# A nanobody against a chemoreceptor zinc-binding domain

Our target was a chemoreceptor zinc-binding domain-containing protein from Adhaeribacter, and the sequence may represent just one domain of it. The site was a mostly helical surface, where acidic side chains lay beside tyrosines and arginines.

The target: MEFLNHQLKLAVTKHFLFKSKVKSFVYGVDTPLEPILDHRQCNFGIWIKDFGFPLYGHIPAMQELGKVHEEIHDYATYLVNLKKANKDEEAITGLVGLEERADHIIRLLQVIQAKLTA

The starting nanobody: QVQLAETGGGLVQPGGARTLSCAASESLSLGYKLGWYRQAPGKPRELVAEINGSGSTKYGDSLKGRFTISRDNAANTVNLQMNNLAPEDTALYYCNARDIRGIPPVNYWGQGTQVTVSS

Structure prediction before any mutation:
Amino acid sequence: MEFLNHQLKLAVTKHFLFKSKVKSFVYGVDTPLEPILDHRQCNFGIWIKDFGFPLYGHIPAMQELGKVHEEIHDYATYLVNLKKANKDEEAITGLVGLEERADHIIRLLQVIQAKLTA
Amino acid sequence: QVQLAETGGGLVQPGGARTLSCAASESLSLGYKLGWYRQAPGKPRELVAEINGSGSTKYGDSLKGRFTISRDNAANTVNLQMNNLAPEDTALYYCNARDIRGIPPVNYWGQGTQVTVSS
């Protein structure tokens, strides 16, 4: 197992935790959301900046990962704002969009991992 | 289909100030990230400022402190206050509305308004 494969496994874990916290908030669990709403301050965002781009930026999937990561934070902020505006049903209905973006991030991480083992 | 109209451009003296305004043709929901971009002759378009549905902002490098973005969701407008303008700020300034609910997000652009800072 390479050090780089370990970093990708950590990234998957950090991403899962982010998704779970957003879902919990939308379902009404009292979950602290700062700093998870700022993509620059979340642990996955820090990994992208400090490791992902320097090591894997030549892989097109890594460039796309950076874009989709910002997009999922924008989308999560939208869901949080719906919840704060008492639009609970809209926020819950919108969770499928969070799942779709989360799945896309996982697929991109898998593409990056495959490039490292080829 | 969102249509955007920029106003407030023109000729400005160095050190001067200017406010750009952008009006949207329809109500912009919490699902829009709004922004200002600029393009000087011979340069790529660059981010000036953006603001999300919660009011959180992001600015282009070295522009923070001189430029301030704000949005008025009731008026369907996004504004850019520009202070201490210099000749390097001369550019065509574009309003952007990005519907972040799309995969990929959908961008709408205005026609742009020219800001010219005399040298």
């Amino acid at each position: 197992m390479e050090f780089l494969n370990h970093q990708l496994k950590l990234a998957v874990t950090k991403h899962f935790l982010f998704k779970s916290k957003v879902k919990s908030f939308v379902y009404g669990v009292d979950t602290p959301l700062e700093p998870i709403l700022d993509h620059r301050q979340c642990n996955f965002g820090i990994w992208i900046k400090d490791f992902g781009f320097p090591l894997y930026g030549h892989i097109p999937a890594m460039q796309e990962l950076g874009k989709v990561h910002e997009e999922i934070h924008d989308y999560a902020t939208y869901l949080v704002n719906l919840k704060k505006a008492n639009k609970d049903e809209e926020a819950i209905t919108g969770l499928v969009g969070l799942e779709e973006r989360a799945d896309h991030i996982i697929r991109l991480l898998q593409v990056i991992q495959a490039k490292l083992t080829a | 289909q969102v249509q955007l109209a920029e106003t407030g451009g023109g000729l400005v003296q160095p050190g001067g100030a200017r406010t750009l305004s952008c009006a949207a043709s329809e109500s912009l929901s919490l699902g829009y990230k709004l922004g200002w971009y600029r393009q000087a002759p011979g340069k790529p378009r660059e981010l000036v400022a953006e603001i999300n549905g919660s009011g959180s902002t992001k600015y282009g490098d070295s522009l923070k402190g001189r430029f301030t973005i704000s949005r008025d969701n009731a008026a369907n407008t996004v504004n850019l206050q520009m202070n201490n303008l210099a000749p390097e700020d001369t550019a065509l300034y574009y309003c952007n509305a990005r519907d972040i609910r799309g995969i990929p997000p959908v961008n709408y652009w205005g026609q742009g308004t020219q800001v010219t800072v005399s040298s």

The structures and binding effects you will meet here were all computed, and none was measured. Residues are numbered sequentially along each chain, without an antibody numbering scheme. Every swap was in the binder, and each variant was built on the current lead and compared with it. Both chains have an R101, so I will say whose I mean.

## The target's acidic patch and neighbouring tyrosines

We began with G53K+P105L. G53, in CDR2, grazed the target's N81, while P105, in CDR3, rested on its E71. Swap these in, and the prediction was a far weaker binder, with no reliable placement on the target. Glycine and proline both shape backbones, so either loop may have been disturbed.

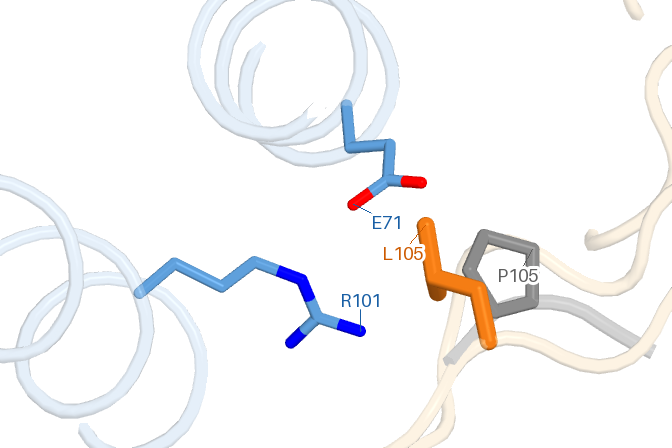
P105L beside the target's E71 and R101, with the old side chain gray, the new one orange and target residues blue. Only one of the repeated predictions is pictured each time, with dashes for its possible hydrogen bonds; the text follows the consensus of the predictions, so the two can differ.

In K33T+T57S+P105I, the lysine in CDR1 had formed salt bridges with the target's E70 and D74, T57 had no steady partner, and P105 lay against E71. This binder was expected to bind far less avidly than the current lead, and no dependable complex emerged. Removing a positive charge from between acids was a plausible cause, though the proline went too.

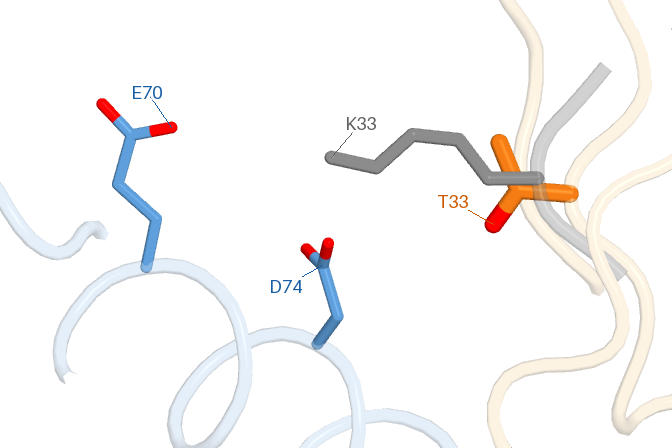
K33T with the target's E70 and D74.

Now take S54K+I100F. S54 brushed the target's T77 and N81. I100 sat against its D74, Y75 and Y78, with a backbone hydrogen bond to its R101. Carrying these swaps, the binder was predicted to bind much worse, and its position was uncertain. Both side chains grew, so crowding was one possibility.

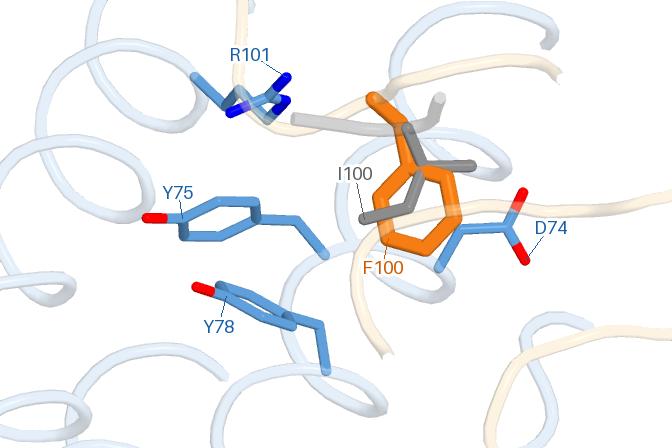
I100F among the target's D74, Y75, Y78 and R101.

E50D+I100W changed that same isoleucine and shortened E50, which lay near the target's like-charged E70. With this pair, computed affinity fell sharply, again without a trustworthy pose. Aspartate kept the negative charge, and tryptophan, like phenylalanine, may have been too large for the space by the tyrosines.

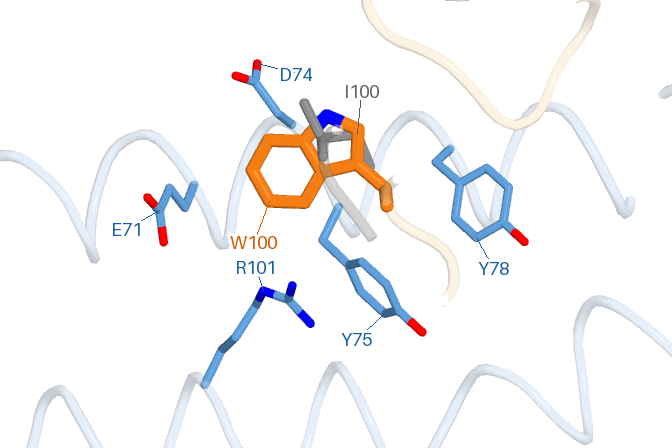
I100W with the target's E71, D74, Y75, Y78 and R101.

## Around the target's Y78 and R101

L30I+K58N+I100V involved all three loops. L30 leaned on the target's Y78 and N81, K58 just reached E70, and I100 lay by D74, Y75 and Y78. Swap these in, and the model gave a stronger binder, which became the current lead. I30 added contact with the target's L82, and N58 packed against and hydrogen-bonded to its R40. V100 let go of Y75 but kept the other contacts. Better nonpolar fit and the new hydrogen bond could each have helped.

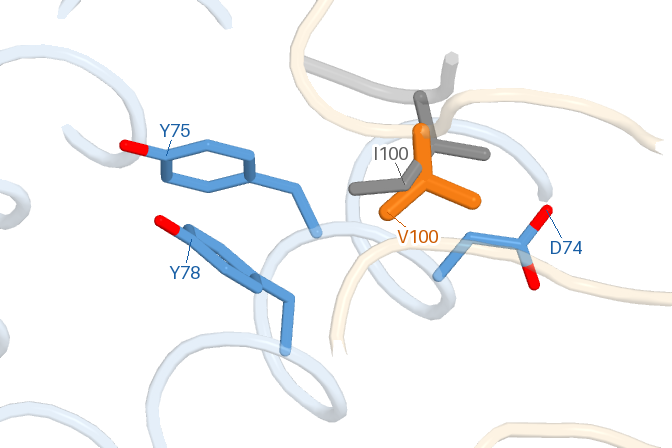
I100V beside the target's D74, Y75 and Y78.

V100T+R101L+I103H altered the tip of CDR3. V100 and the binder's R101 both lay on the target's Y78 and made backbone hydrogen bonds to the target's R101, while I103 touched that arginine and E100. This variant was expected to bind much less avidly, and it could not be placed with confidence. Making two nonpolar side chains polar may have spoiled the packing, although the lost arginine could also have mattered.

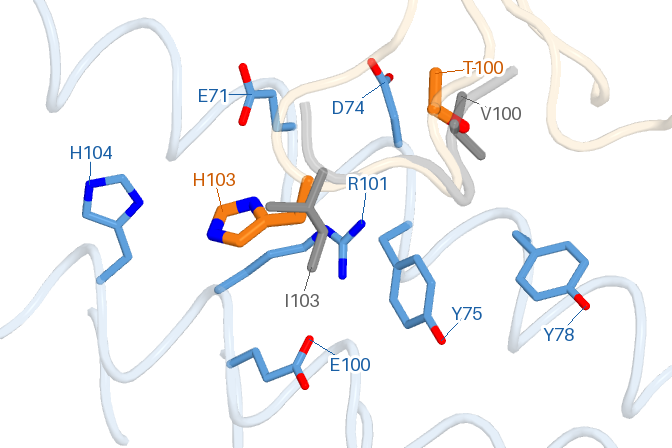
I103H and V100T near the target's D74, Y75, Y78, E100 and R101.

K33N+R101M replaced the lysine paired with the target's E70 and D74, along with the binder's arginine on Y78. Carrying both swaps, the binder bound far worse in the prediction and found no convincing pose. It had shed two positive charges opposite an acidic surface, which probably hurt.

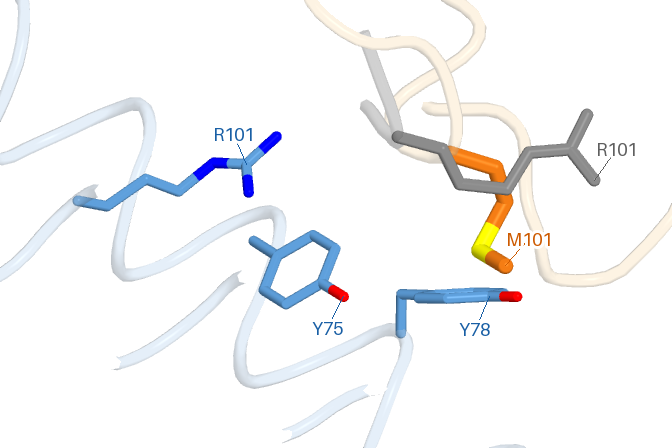
R101M, laid onto the earlier design's pose, with the target's Y75, Y78 and R101.

Consider R98D+R101G+I103V. R98 had a salt bridge with the target's E70, the binder's R101 covered Y78, and I103 met the target's E100 and R101. With these swaps, predicted affinity dropped steeply, leaving no reliable structure to inspect. Aspartate might have repelled E70, and the smaller residues would have offered less surface for packing.

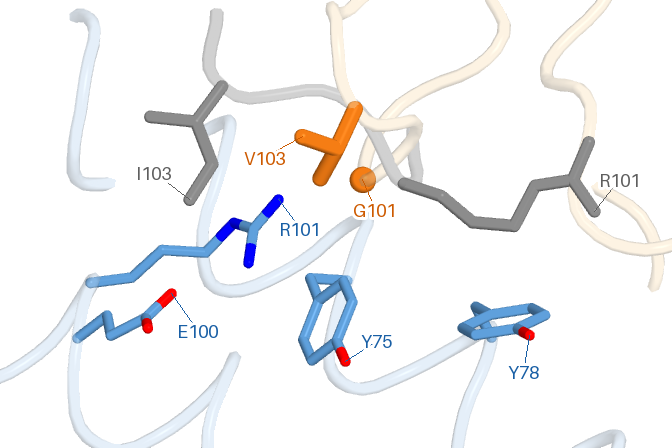
I103V and R101G, laid onto the earlier design's pose, with the target's Y75, Y78, E100 and R101.

L28T+G31V took us to CDR1, where L28 had no consistent contact and G31 only skimmed the target's Y78. Swap these in, and the binder ended up stronger by prediction, so both were carried forward. T28 still had no steady partner, but V31 now packed against the tyrosine, making it the likelier contributor. In CDR2, the backbones of G53 and T57 also gained hydrogen bonds to the target's N81 and R40, respectively.

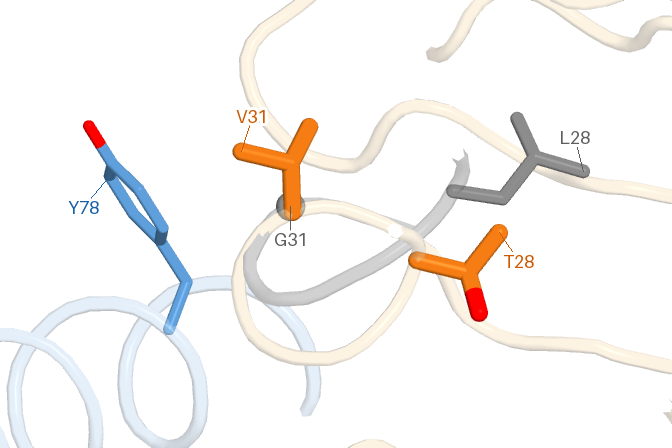
G31V and L28T, with the target's Y78.

## From the target's D38 loop across the helical face

In S56R+R98N, the serine had lightly touched the target's D38 and R40, and R98 by now only grazed E70. This binder was expected to bind about as avidly as the current lead, which we kept. R56 formed salt bridges with the target's D38 and D74 but also approached its positive R40, while N98 had no steady contact. Repulsion, or the loss of R98, may have cancelled the new attraction.

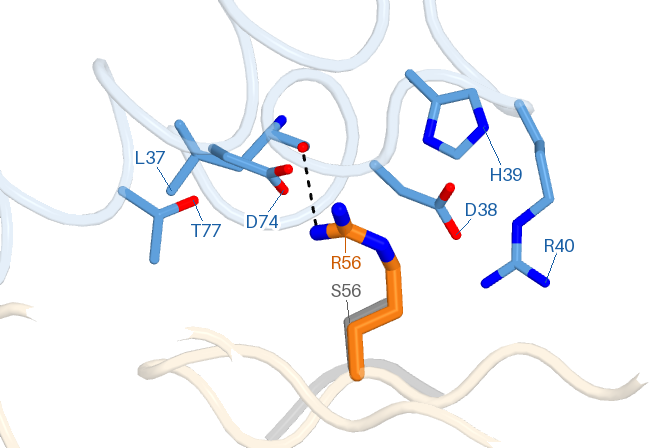
S56R with the target's L37, D38, R40 and D74.

K33R+G53Y+I103D changed the lysine bridging the target's E70 and D74, the glycine bonded to N81, and the isoleucine resting on the target's R101. Carrying these, the binder was modelled to bind far worse. R33 preserved both salt bridges, but Y53 packed on N81 without the hydrogen bond. D103 left the target's arginine and sat near its E71, acid against acid. I would suspect those two swaps first.

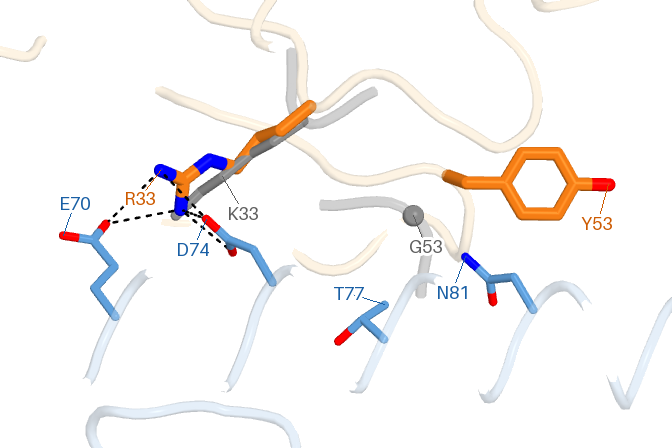
K33R and G53Y with the target's E70, D74, T77 and N81.

V100I+I103P restored the starting isoleucine where valine had touched the target's D74 and Y78, and replaced I103, which lay on the target's R101. With this pair, computed affinity fell a long way. I100 regained Y75 but lacked the backbone hydrogen bond, P103 scarcely reached the arginine, and N58 lost its hold on the target's R40. Since isoleucine at 100 had been compatible with that bond originally, the proline may have reshaped the loop.

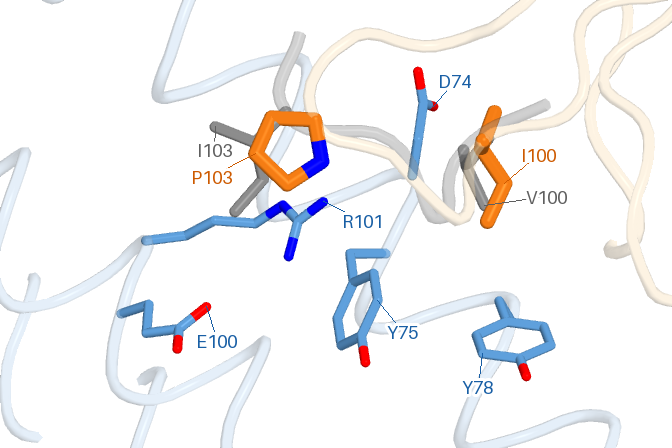
V100I and I103P with the target's D74, Y75, Y78, E100 and R101.

For N52R+G102R, the asparagine had been brushing the target's T77, and the glycine's backbone bonded to the target's R101. Swap these in, and the predicted result was a weaker binder. R102 kept its backbone bond. R52 made salt bridges with the target's D38 and D74 and a hydrogen bond to H39, but it came close to R40, and the binder's G53 lost its bond to N81. Those costs may have outweighed the gains.

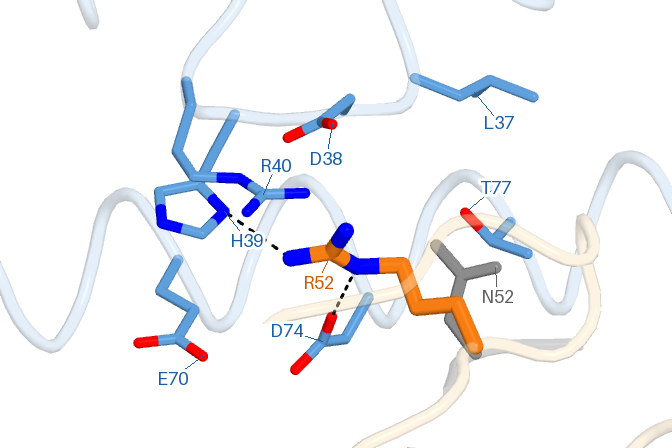
N52R with the target's D38, H39, R40 and D74.

I30W+N58D+P105H replaced the isoleucine on the target's Y78, N81 and L82, the asparagine bonded to R40, and the proline on E71. This variant was expected to bind far less avidly. Yet W30 kept the same partners, D58 formed a salt bridge with R40, and H105 touched both E71 and D74. The contacts did not explain the loss.

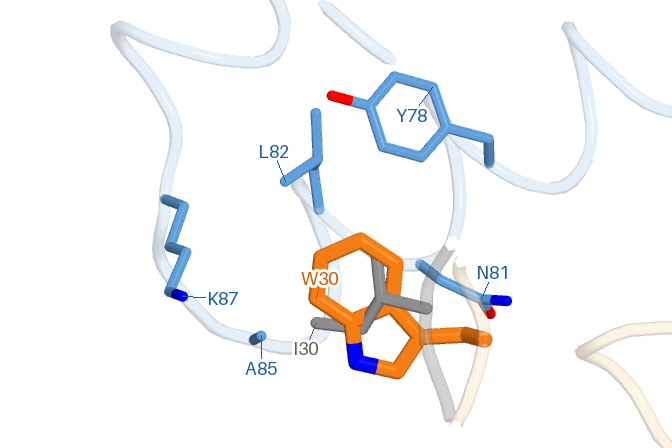
I30W with the target's Y78, N81, L82, A85 and K87.

## The target's D38 loop, N81 and Y78

In V31F+S56H, the valine had rested on the target's Y78, and the serine had grazed D38 and R40. Carrying two new rings, the binder bound much worse in the model. F31 still met Y78, while H56 made only slight contact with the target's E34. The rings may have fitted poorly, but the contacts showed no clear cause.

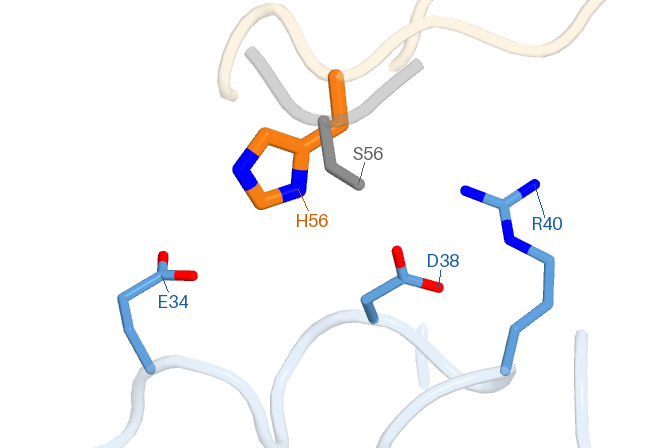
S56H with the target's E34, D38 and R40.

G53S+S56V changed that same serine and the glycine whose backbone bonded to the target's N81. With these swaps, predicted affinity rose, and this became the current lead. S53 hydrogen-bonded to N81, and V56 packed against the target's L37 and D38. Their neighbours joined in: N52 bonded to the backbone of L37, and S54 touched L37 and bonded to N81. K33 lost its salt bridge with the target's E70, a cost apparently covered by the closer fit of CDR2.

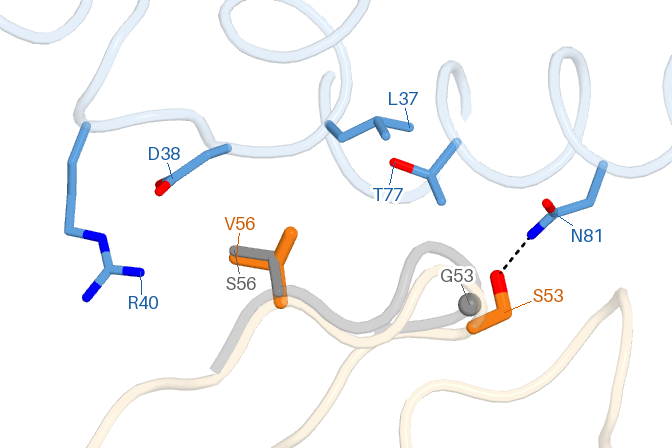
S56V and G53S with the target's L37, D38, R40, T77 and N81.

K33L+R101K replaced the lysine paired with the target's D74 and the binder's arginine on Y78. Swap these in, and the computation gave a far weaker binder. K101 retained the arginine's contacts, whereas L33 lost the salt bridge and hardly reached D74. That pointed toward the lost charge at 33, though the swaps were not tested separately.

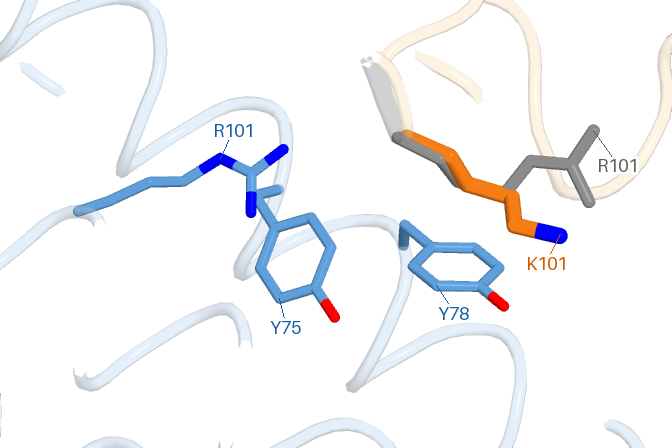
R101K with the target's Y75, Y78 and R101.

## The whole interface

The best design overall carried L28T+L30I+G31V+G53S+S56V+K58N+I100V. It was predicted to bind far better than the starting nanobody, with a confidently modelled interface.

Its sequence: QVQLAETGGGLVQPGGARTLSCAASESTSIVYKLGWYRQAPGKPRELVAEINSSGVTNYGDSLKGRFTISRDNAANTVNLQMNNLAPEDTALYYCNARDVRGIPPVNYWGQGTQVTVSS

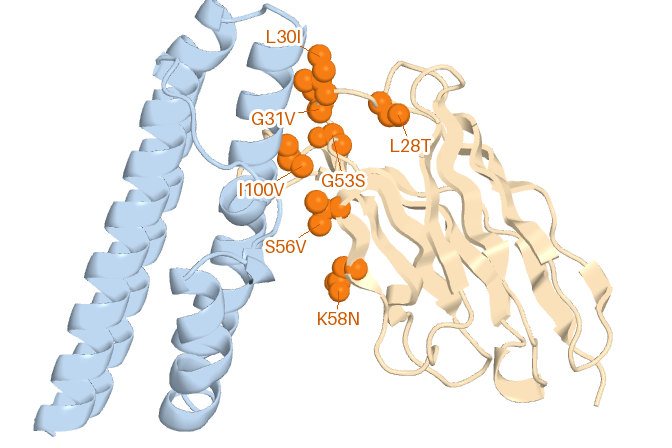
The final complex, with the target pale blue, the binder pale orange and side chains that differ from the start as orange spheres.

So what did this target want? Swaps always came in groups, so these preferences are inferences. The predictions favored compact, branched nonpolar residues around the target's Y78: the binder's I30, V31 and V100. Every variant with an aromatic ring at one of those positions did much worse.

In CDR3, they favored keeping the binder's V100, R101 and G102, whose backbone bonded to the target's R101, with I103 against that arginine and P105 on the target's E71. They also favored the binder's K33 opposite D74. No variant replacing K33, R101, I103 or P105 held up, even when the substitute was chemically similar.

In CDR2, they favored small hydrogen-bonding residues, with N52 at the target's L37 backbone and S53 and S54 at its N81. Beside them, nonpolar V56 lay on L37 and D38, and the backbone of T57 bonded to R40. N58 was retained, although its contact with R40 was not evident in the final model.

The predictions argued against bulk at binder position 53 and an acid or proline at 103. Arginines at 52 or 56 brought no net gain, perhaps because reaching the target's D38 and D74 also meant approaching its R40. On this surface, the models favored modest side chains that fitted closely over additional salt bridges.